The target was an MmpS family membrane protein from Leucobacter komagatae.

Target sequence: MSIGVLALGVAGCAPTLPTTGTVTAALQTPSGSEASDPVDIVVSVDGAEVASFRLNEGEGQSVGEIPFGWVTIDAVGLCSGEAELLATSPTMSLTIGDTCAVGD

Starting minibinder: GIRITISKTREDGDGRAYFSINIYDDKNDIKSVSVDIYREDKKSISYDIIITLKNGEERRFRISKR

Modelled complex:
């Protein structure tokens, strides 16, 4: 019977804060029916690149284990979004379409 | 969470462009918003957005467009 192990860790814990963040980028299908070229995405924290990937039209990708700090999601040649990732605000996104939208 | 978009609302005959900044907040926890708009170089515009939440926290965002 290992039920006592459950009581050890769960009953006494407050919700824990994450130690790393997650970044999401998405390339929307344009409403004007013109196909979008692929977009290179580069993610940096405090000026140092930590991830890169390419999105085709209609694609999105999330990348976890991003260090906390000042994060830039750069859609190369188009736009970028920046925000601070913190344990209390550990997620960030850039959506690329007719405009650029940043969120947390 | 908070979501910020920049939309071009119109362009006049002199080539001036008018933009709106849309801020969406599904928790209804924004107390105030501050926006600073500046040109980083001759091809790009940057928008610095500082959001103060009702609990006193600040969230900072930047959007740069080419």
């Amino acid at each position: 019977m290992s039920i006592g192990v459950l009581a050890l860790g769960v009953a006494g814990c407050a919700p824990t804060l994450p130690t790393t963040g997650t970044v999401t980028a998405a390339l929307q299908t344009p409403s004007g029916s013109e196909a979008s070229d692929p977009v290179d995405i580069v993610v940096s924290v405090d000026g140092a690149e930590v991830a890169s990937f390419r999105l085709n039209e209609g694609e999105g990708q999330s990348v976890g284990e991003i260090p906390f700090g000042w994060v830039t999601i750069d859609a190369v040649g188009l736009c970028s979004g920046e925000a601070e990732l913190l344990a209390t605000s550990p997620t960030m996104s850039l959506t690329i379409g007719d405009t650029c939208a940043v969120g947390d | 969470g908070i979501r910020i978009t920049i939309s071009k609302t119109r362009e006049d005959g002199d080539g001036r462009a008018y933009f709106s900044i849309n801020i969406y907040d599904d928790k209804n926890d924004i107390k105030s918003v501050s926006v600073d708009i500046y040109r980083e170089d001759k091809k790009s515009i940057s928008y610095d957005i500082i959001i103060t939440l009702k609990n006193g926290e600040e969230r900072r965002f930047r959007i740069s467009k080419r």

Nothing was tested at the bench, so all structures and effects on binding here are a model's predictions.

## Candidate 1: R66Q

The predicted verdict on R66Q was an equivalent binder, so the starting design remained the template, the best design so far. R66, the binder's last residue, had rested against target G77 and made a backbone hydrogen bond with target L78. Glutamine gave up the G77 contact but kept the bond, which needs no particular side chain.

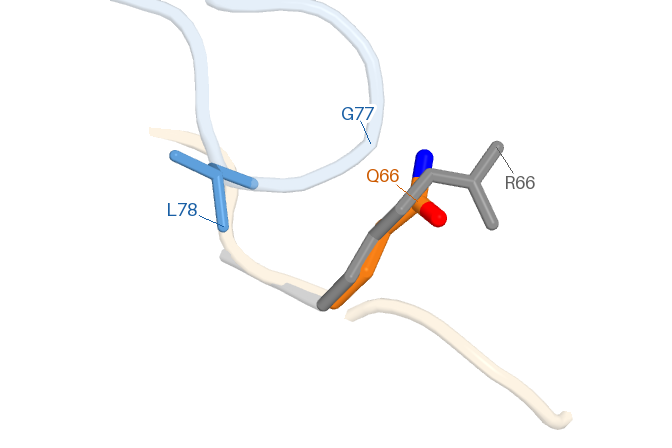
R66Q beside target G77 and L78, with the old side chain in gray, the new one in orange and target residues in blue. Only one of the repeated predictions is pictured each time, with dashes for its possible hydrogen bonds; only those that persist from model to model count as bonds in the text.

## Candidate 2: G1S

The G1S form was predicted to grip the target about as tightly as the template. At the binder's N-terminus, glycine and serine both only grazed target D104. At the other end of the chain, binder R66 lost its contact with target G77, again at no evident cost.

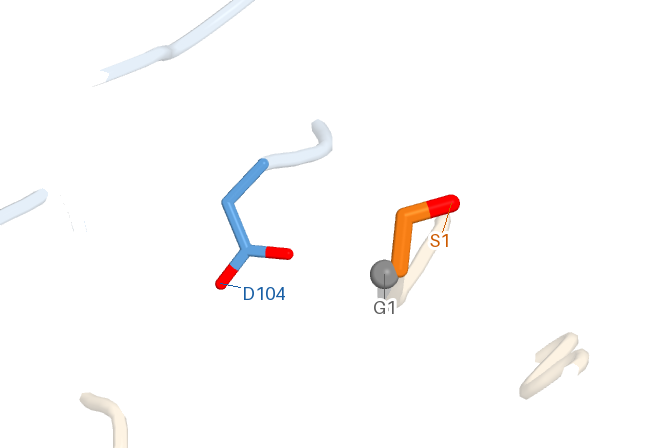
G1S near target D104.

## Candidate 3: R66P

When R66P was modeled, the complex was essentially unaffected. Proline has no amide hydrogen to donate, and the backbone bond to target L78 disappeared along with the G77 contact. Its ring settled against L78 instead. Either that compensated, or this terminal position contributed little to begin with.

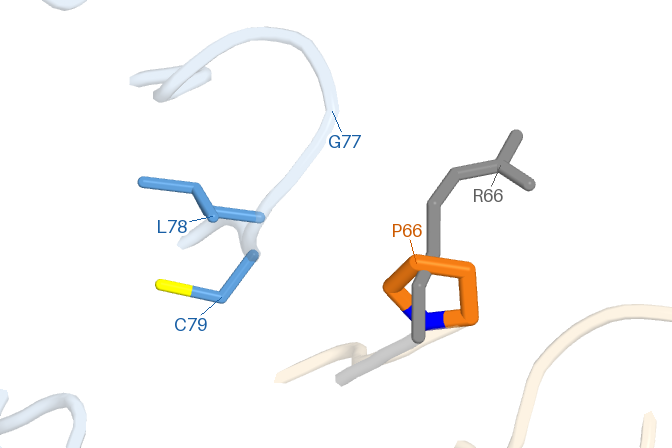
R66P with target G77, L78 and C79.

## Candidate 4: I4N+F61M

By prediction, I4N+F61M left the binder holding the target far less tightly. I4, in the binder's first strand, had paired its backbone with target V102, whereas asparagine hydrogen-bonded to target D104. F61, in the fifth strand, had lain against target A83, V102 and D104; methionine lost A83 and picked up G103.

Binder I63 gained contacts with target C100 and A101, but binder R59 lost its salt bridge to D104. Disrupted strand pairing and the missing aromatic ring were both plausible causes, which this candidate could not separate.

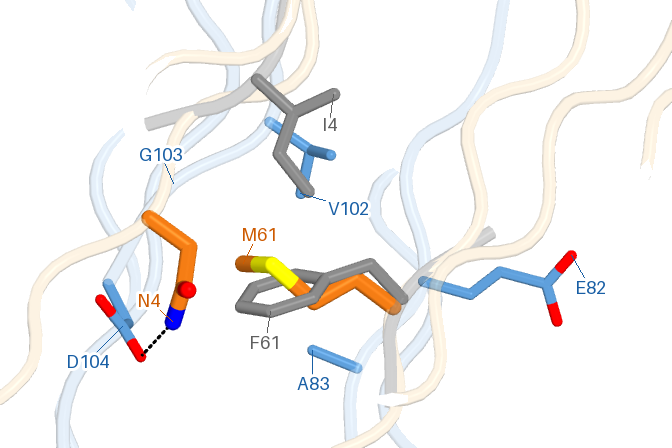
I4N+F61M with target E82, A83, V102, G103 and D104.

## Candidate 5: S7T

For S7T, the computed verdict was a binder on a par with the template. Threonine generally suits a strand, but this first-strand position only skimmed target T99 with either residue. The added methyl group found no new contact.

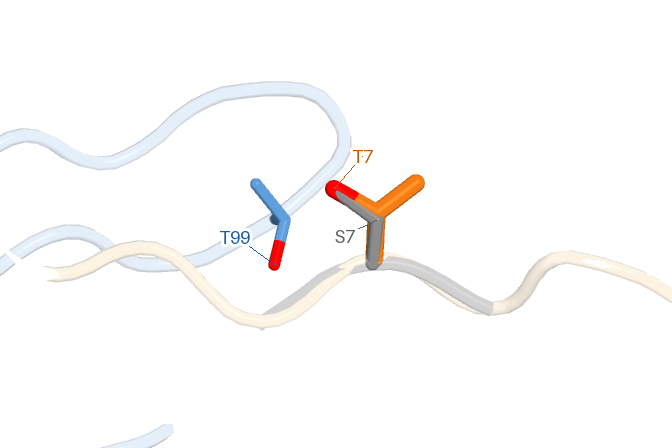
S7T near target T99.

## Candidate 6: F61L

The F61L form was expected to grip the target much less tightly. Leucine still reached target A83 but lost V102 and D104. Since it too is hydrophobic, greasiness alone was apparently not enough. The broad phenyl ring probably mattered because it could span both target strands, the one carrying A83 and the one carrying V102.

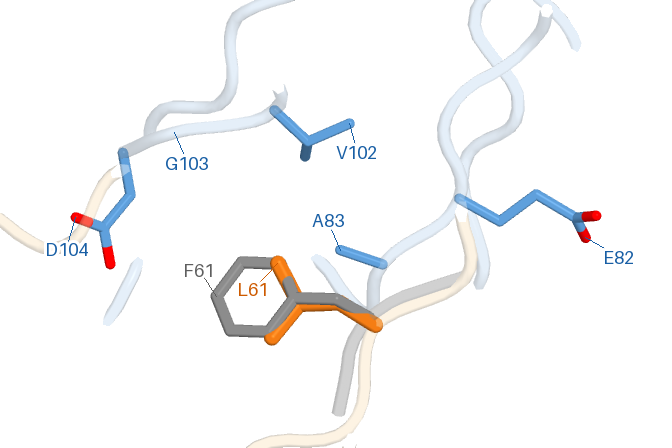
F61L with target E82, A83, V102, G103 and D104.

## Candidate 7: R3G

Modeling R3G left the complex about as stable as before. This first-strand arginine had only brushed target T95, A101, V102 and G103, and glycine stayed loosely near the last two. New contacts appeared from binder T5 to target T99, binder I63 to target C100, and binder K65 to target C79. They brought no net gain, and the arginine seemed dispensable.

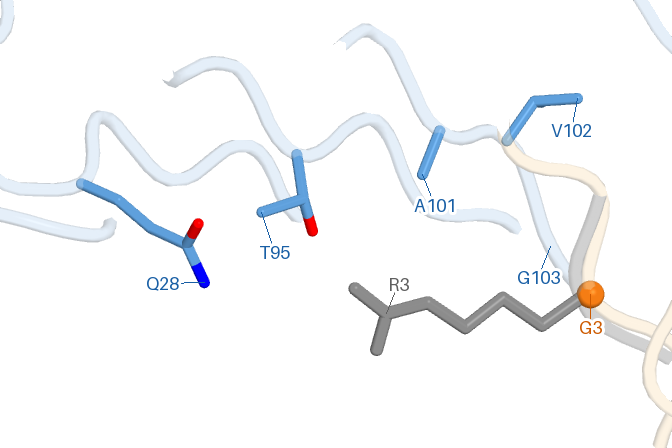
R3G with target Q28, T95, A101, V102 and G103.

## Candidate 8: I4A+R59Y

I4A+R59Y was predicted to leave binding far weaker. Alanine kept the backbone bond to target V102. In the fifth strand, R59 had leaned on target S89 and formed a salt bridge with D104, while the uncharged tyrosine made only glancing contact with either. Binder F61 also lost D104, although binder R3 gained target G103.

Either mutation could have been responsible. Both heavily penalized pairs so far had replaced I4, hinting that its hydrophobic bulk supported the interface.

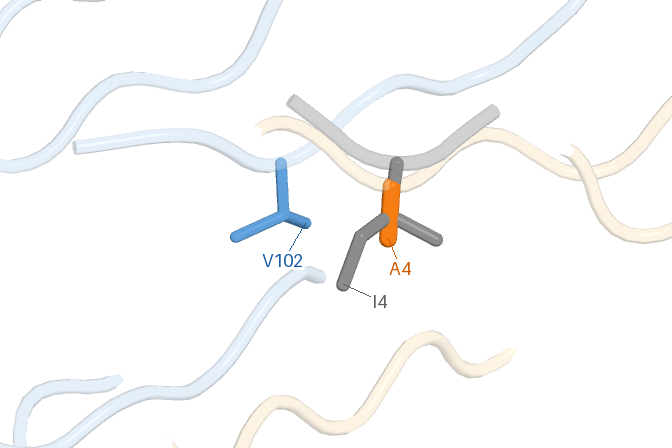
The I4A mutation of this pair beside target V102.

## Candidate 9: R62Q+I63T

The model's verdict on R62Q+I63T was an equivalent binder. In the fifth strand, Q62 kept the backbone bond and close contact with target E82 but lost arginine's salt bridge to it. T63 traded isoleucine's contact with target V102 for a hydrogen bond to the backbone of target S80.

Binder I6, K65 and R66 gained contacts with target C100, C79 and L78, respectively. The salt bridge looked expendable, though these gains may have masked a cost.

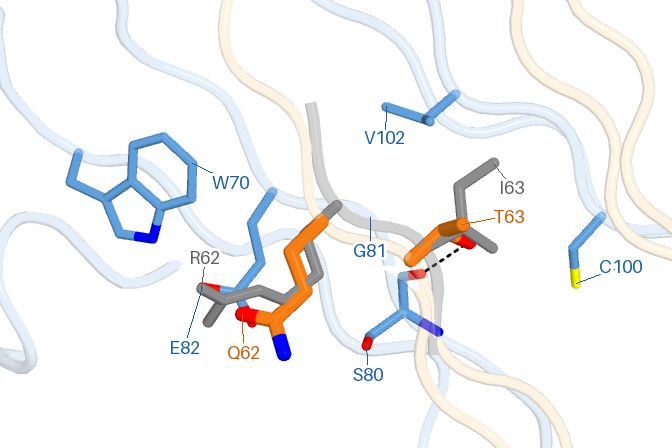
R62Q+I63T with target W70, S80, G81, E82, C100 and V102.

## Candidate 10: F61M

The F61M form had a weaker predicted grip on the target. Methionine retained target V102 and D104 but let go of A83, the reverse of leucine, and its penalty was milder. Neither covered the whole patch that phenylalanine did. Because I4N+F61M had fared far worse than the template, I4N probably added damage of its own.

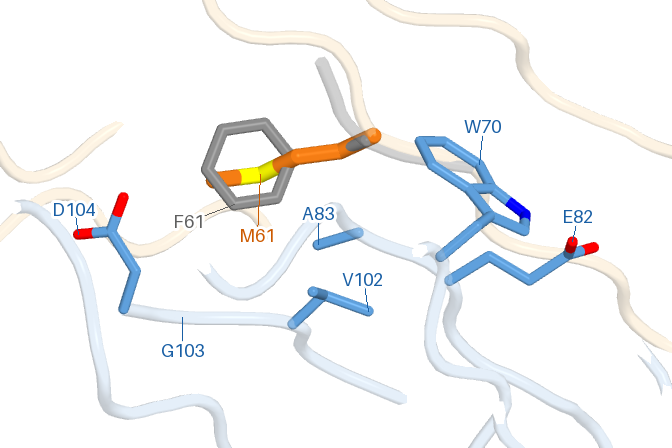
F61M with target W70, E82, A83, V102, G103 and D104.

## Candidate 11: I2Y+S64Q

With I2Y+S64Q modeled, the complex was more or less unchanged in stability. Both positions bonded through their backbones, residue 2 in the first strand to target D104 and residue 64 in the fifth to target S80. Those bonds survived, which likely explained the tolerance for larger side chains. Binder T5 also picked up target T99.

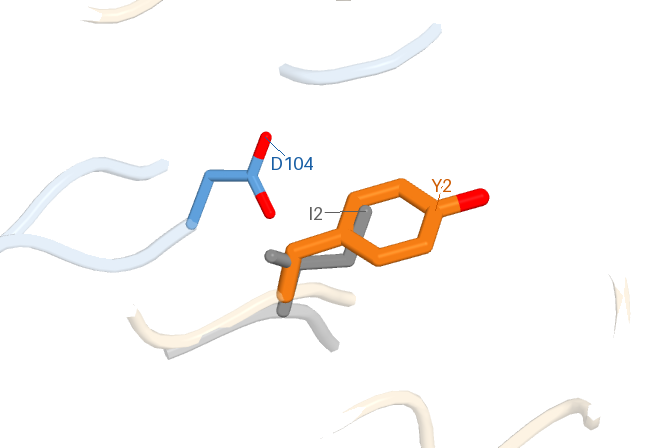
The I2Y mutation of this pair beside target D104.

## Candidate 12: T5V

T5V probably left the binder holding the target more tightly, according to the model, and it became the new template. In the first strand, threonine had contacted target A101. Valine lay against both A101 and T99, while binder K65 gained target C79.

Valine keeps threonine's strand-friendly branched shape but replaces the hydroxyl with a methyl, a sensible match for the methyl groups of those target residues. Both added contacts had appeared in earlier candidates without benefit, so the more nonpolar surface may have been what counted.

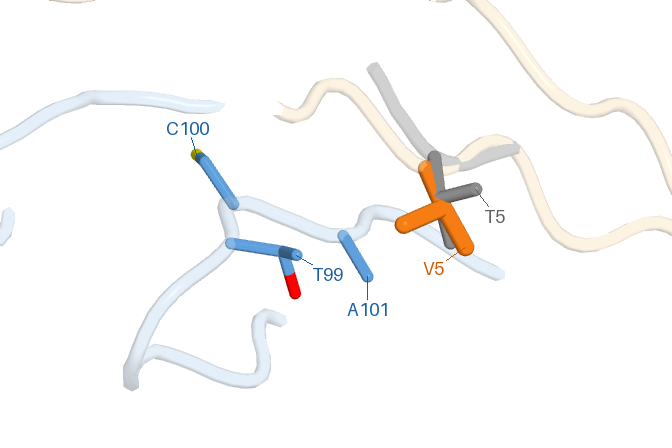
T5V with target T99, C100 and A101.

## Candidate 13: I2A+V5W

The computed verdict on I2A+V5W was a severely impaired binder, and the T5V template stayed. A2 preserved the backbone bonds to target D104. W5 kept target A101 but lost T99, and its neighbor, binder I6, lost a backbone bond to target C100. Binder K65 also left target C79, while binder R59 regained target S89.

Tryptophan may have been too bulky to let the strands pair closely, though a cost from I2A could not be excluded.

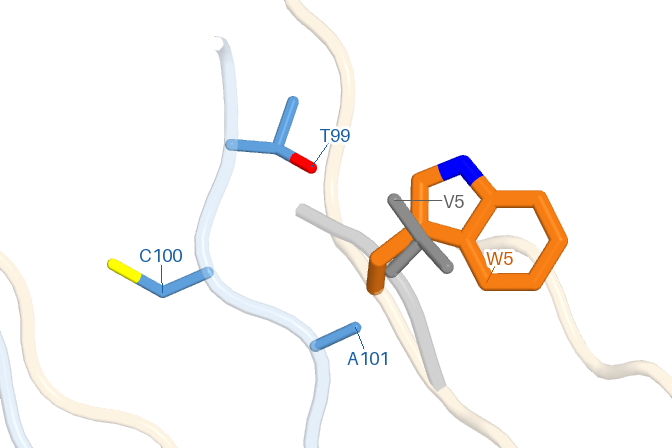
The V5W mutation of this pair with target T99, C100 and A101.

## Candidate 14: I6Y

The I6Y form was predicted to grip less tightly than the template. This first-strand position kept its backbone bond to target C100, so the contacts did not explain the drop. One possibility was that the large ring fitted poorly in the space a branched aliphatic side chain had occupied.

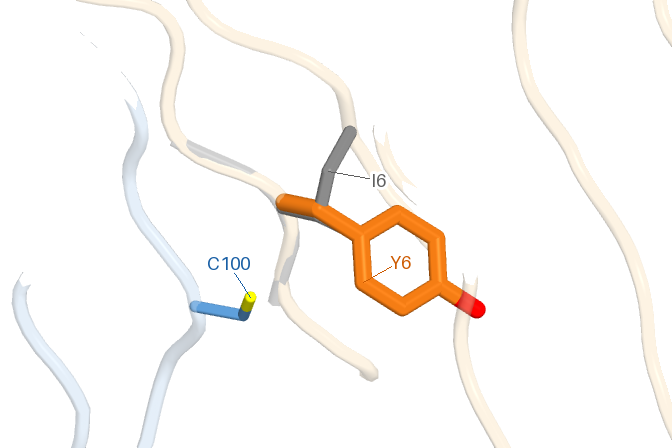
I6Y beside target C100.

## Candidate 15: R3V

When R3V was modeled, the complex held about as well as before. Valine, like arginine, made only slight contact with target A101, V102 and G103. Together with R3G, this suggested that binder position 3 needed neither charge nor length.

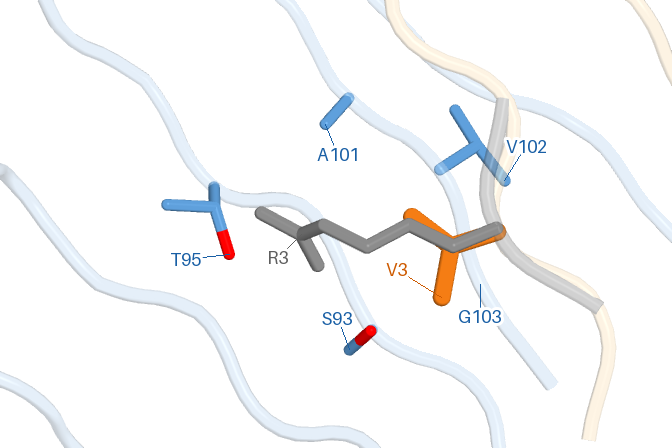
R3V with target S93, T95, A101, V102 and G103.

## Candidate 16: R59A+S64T

R59A+S64T was expected to leave binding about as tight as the template's. Alanine gave up the salt bridge to target D104 and had no lasting contact with the target. T64 kept the backbone bond to target S80, and binder K65 lost target C79.

The salt bridge therefore appeared nonessential. That shifted suspicion for the I4A+R59Y result toward I4A, although a specific problem with tyrosine at 59 remained possible.

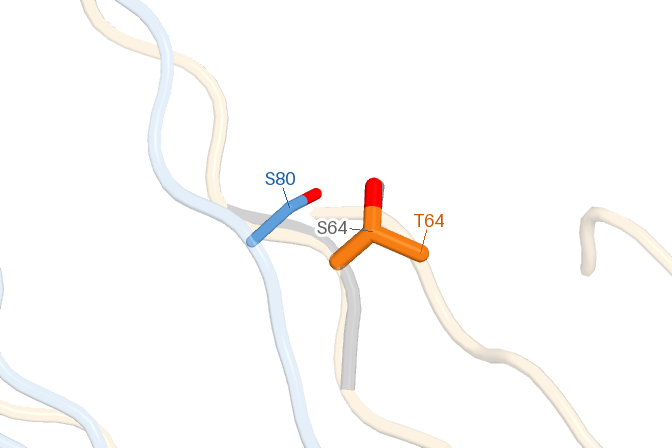
The S64T mutation of this pair beside target S80.

## Candidate 17: I6V+R62Y

For I6V+R62Y, the predicted verdict was an improved binder, and both mutations joined T5V in the template. V6 kept the backbone bond to target C100. Y62 lost the salt bridge to target E82 but kept the backbone bond and still lay against that residue. Binder I4 gained side-chain contact with target V102, binder I63 reached target A101, and binder K65 moved from target C79 to C100.

The smaller valine may have let the strands nestle closer, and tyrosine may have offered E82 a broader surface. Neither mutation was tried alone, so the gain belonged to the pair.

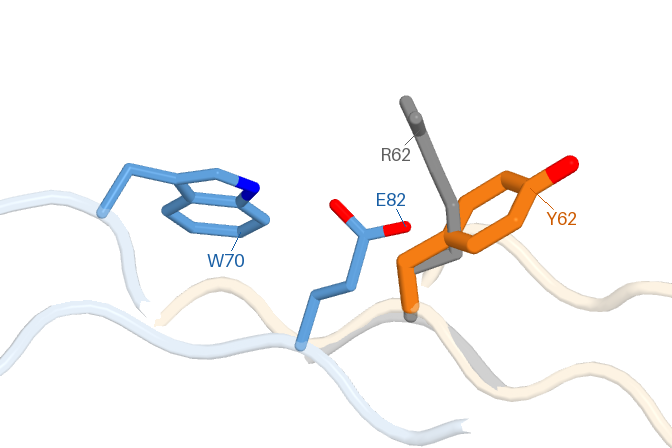
The R62Y mutation of this pair with target W70 and E82.

## The resulting design

The best design overall was T5V+I6V+R62Y. It was predicted to bind far better than the starting design, with a confidently modeled interface.

Final sequence: GIRIVVSKTREDGDGRAYFSINIYDDKNDIKSVSVDIYREDKKSISYDIIITLKNGEERRFYISKR

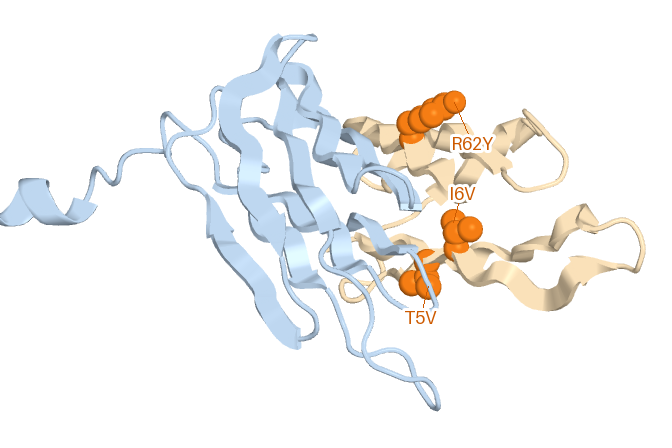
The final complex, with the target in pale blue, the binder in pale orange and the side chains changed from the start as orange spheres.

## What the predictions favored

The predictions favored a binder that paired backbones with two stretches of the target. Binder positions 2, 4 and 6 bonded to target D104, V102 and C100, and positions 62, 64 and 66 to target E82, S80 and L78. Binder I63 lay across target C100 to V102, and binder R60 rested on target W70, though R60 was never varied.

The clearest side-chain preference was for phenylalanine at binder position 61, spanning target A83, V102 and D104. The first strand did best with compact, branched hydrophobic residues: isoleucine at 4, valine at 5, and isoleucine or valine at 6. Tyrosine at 62 was favored in combination with V6. The salt bridges from 59 and 62 appeared optional, and positions 1, 3, 7, 64 and 66 accepted the substitutions tried.

The changes to avoid were leucine or methionine at 61 and tyrosine at 6. On the weaker evidence of paired mutations, the predictions also argued against tryptophan at 5 and a small or polar residue at 4.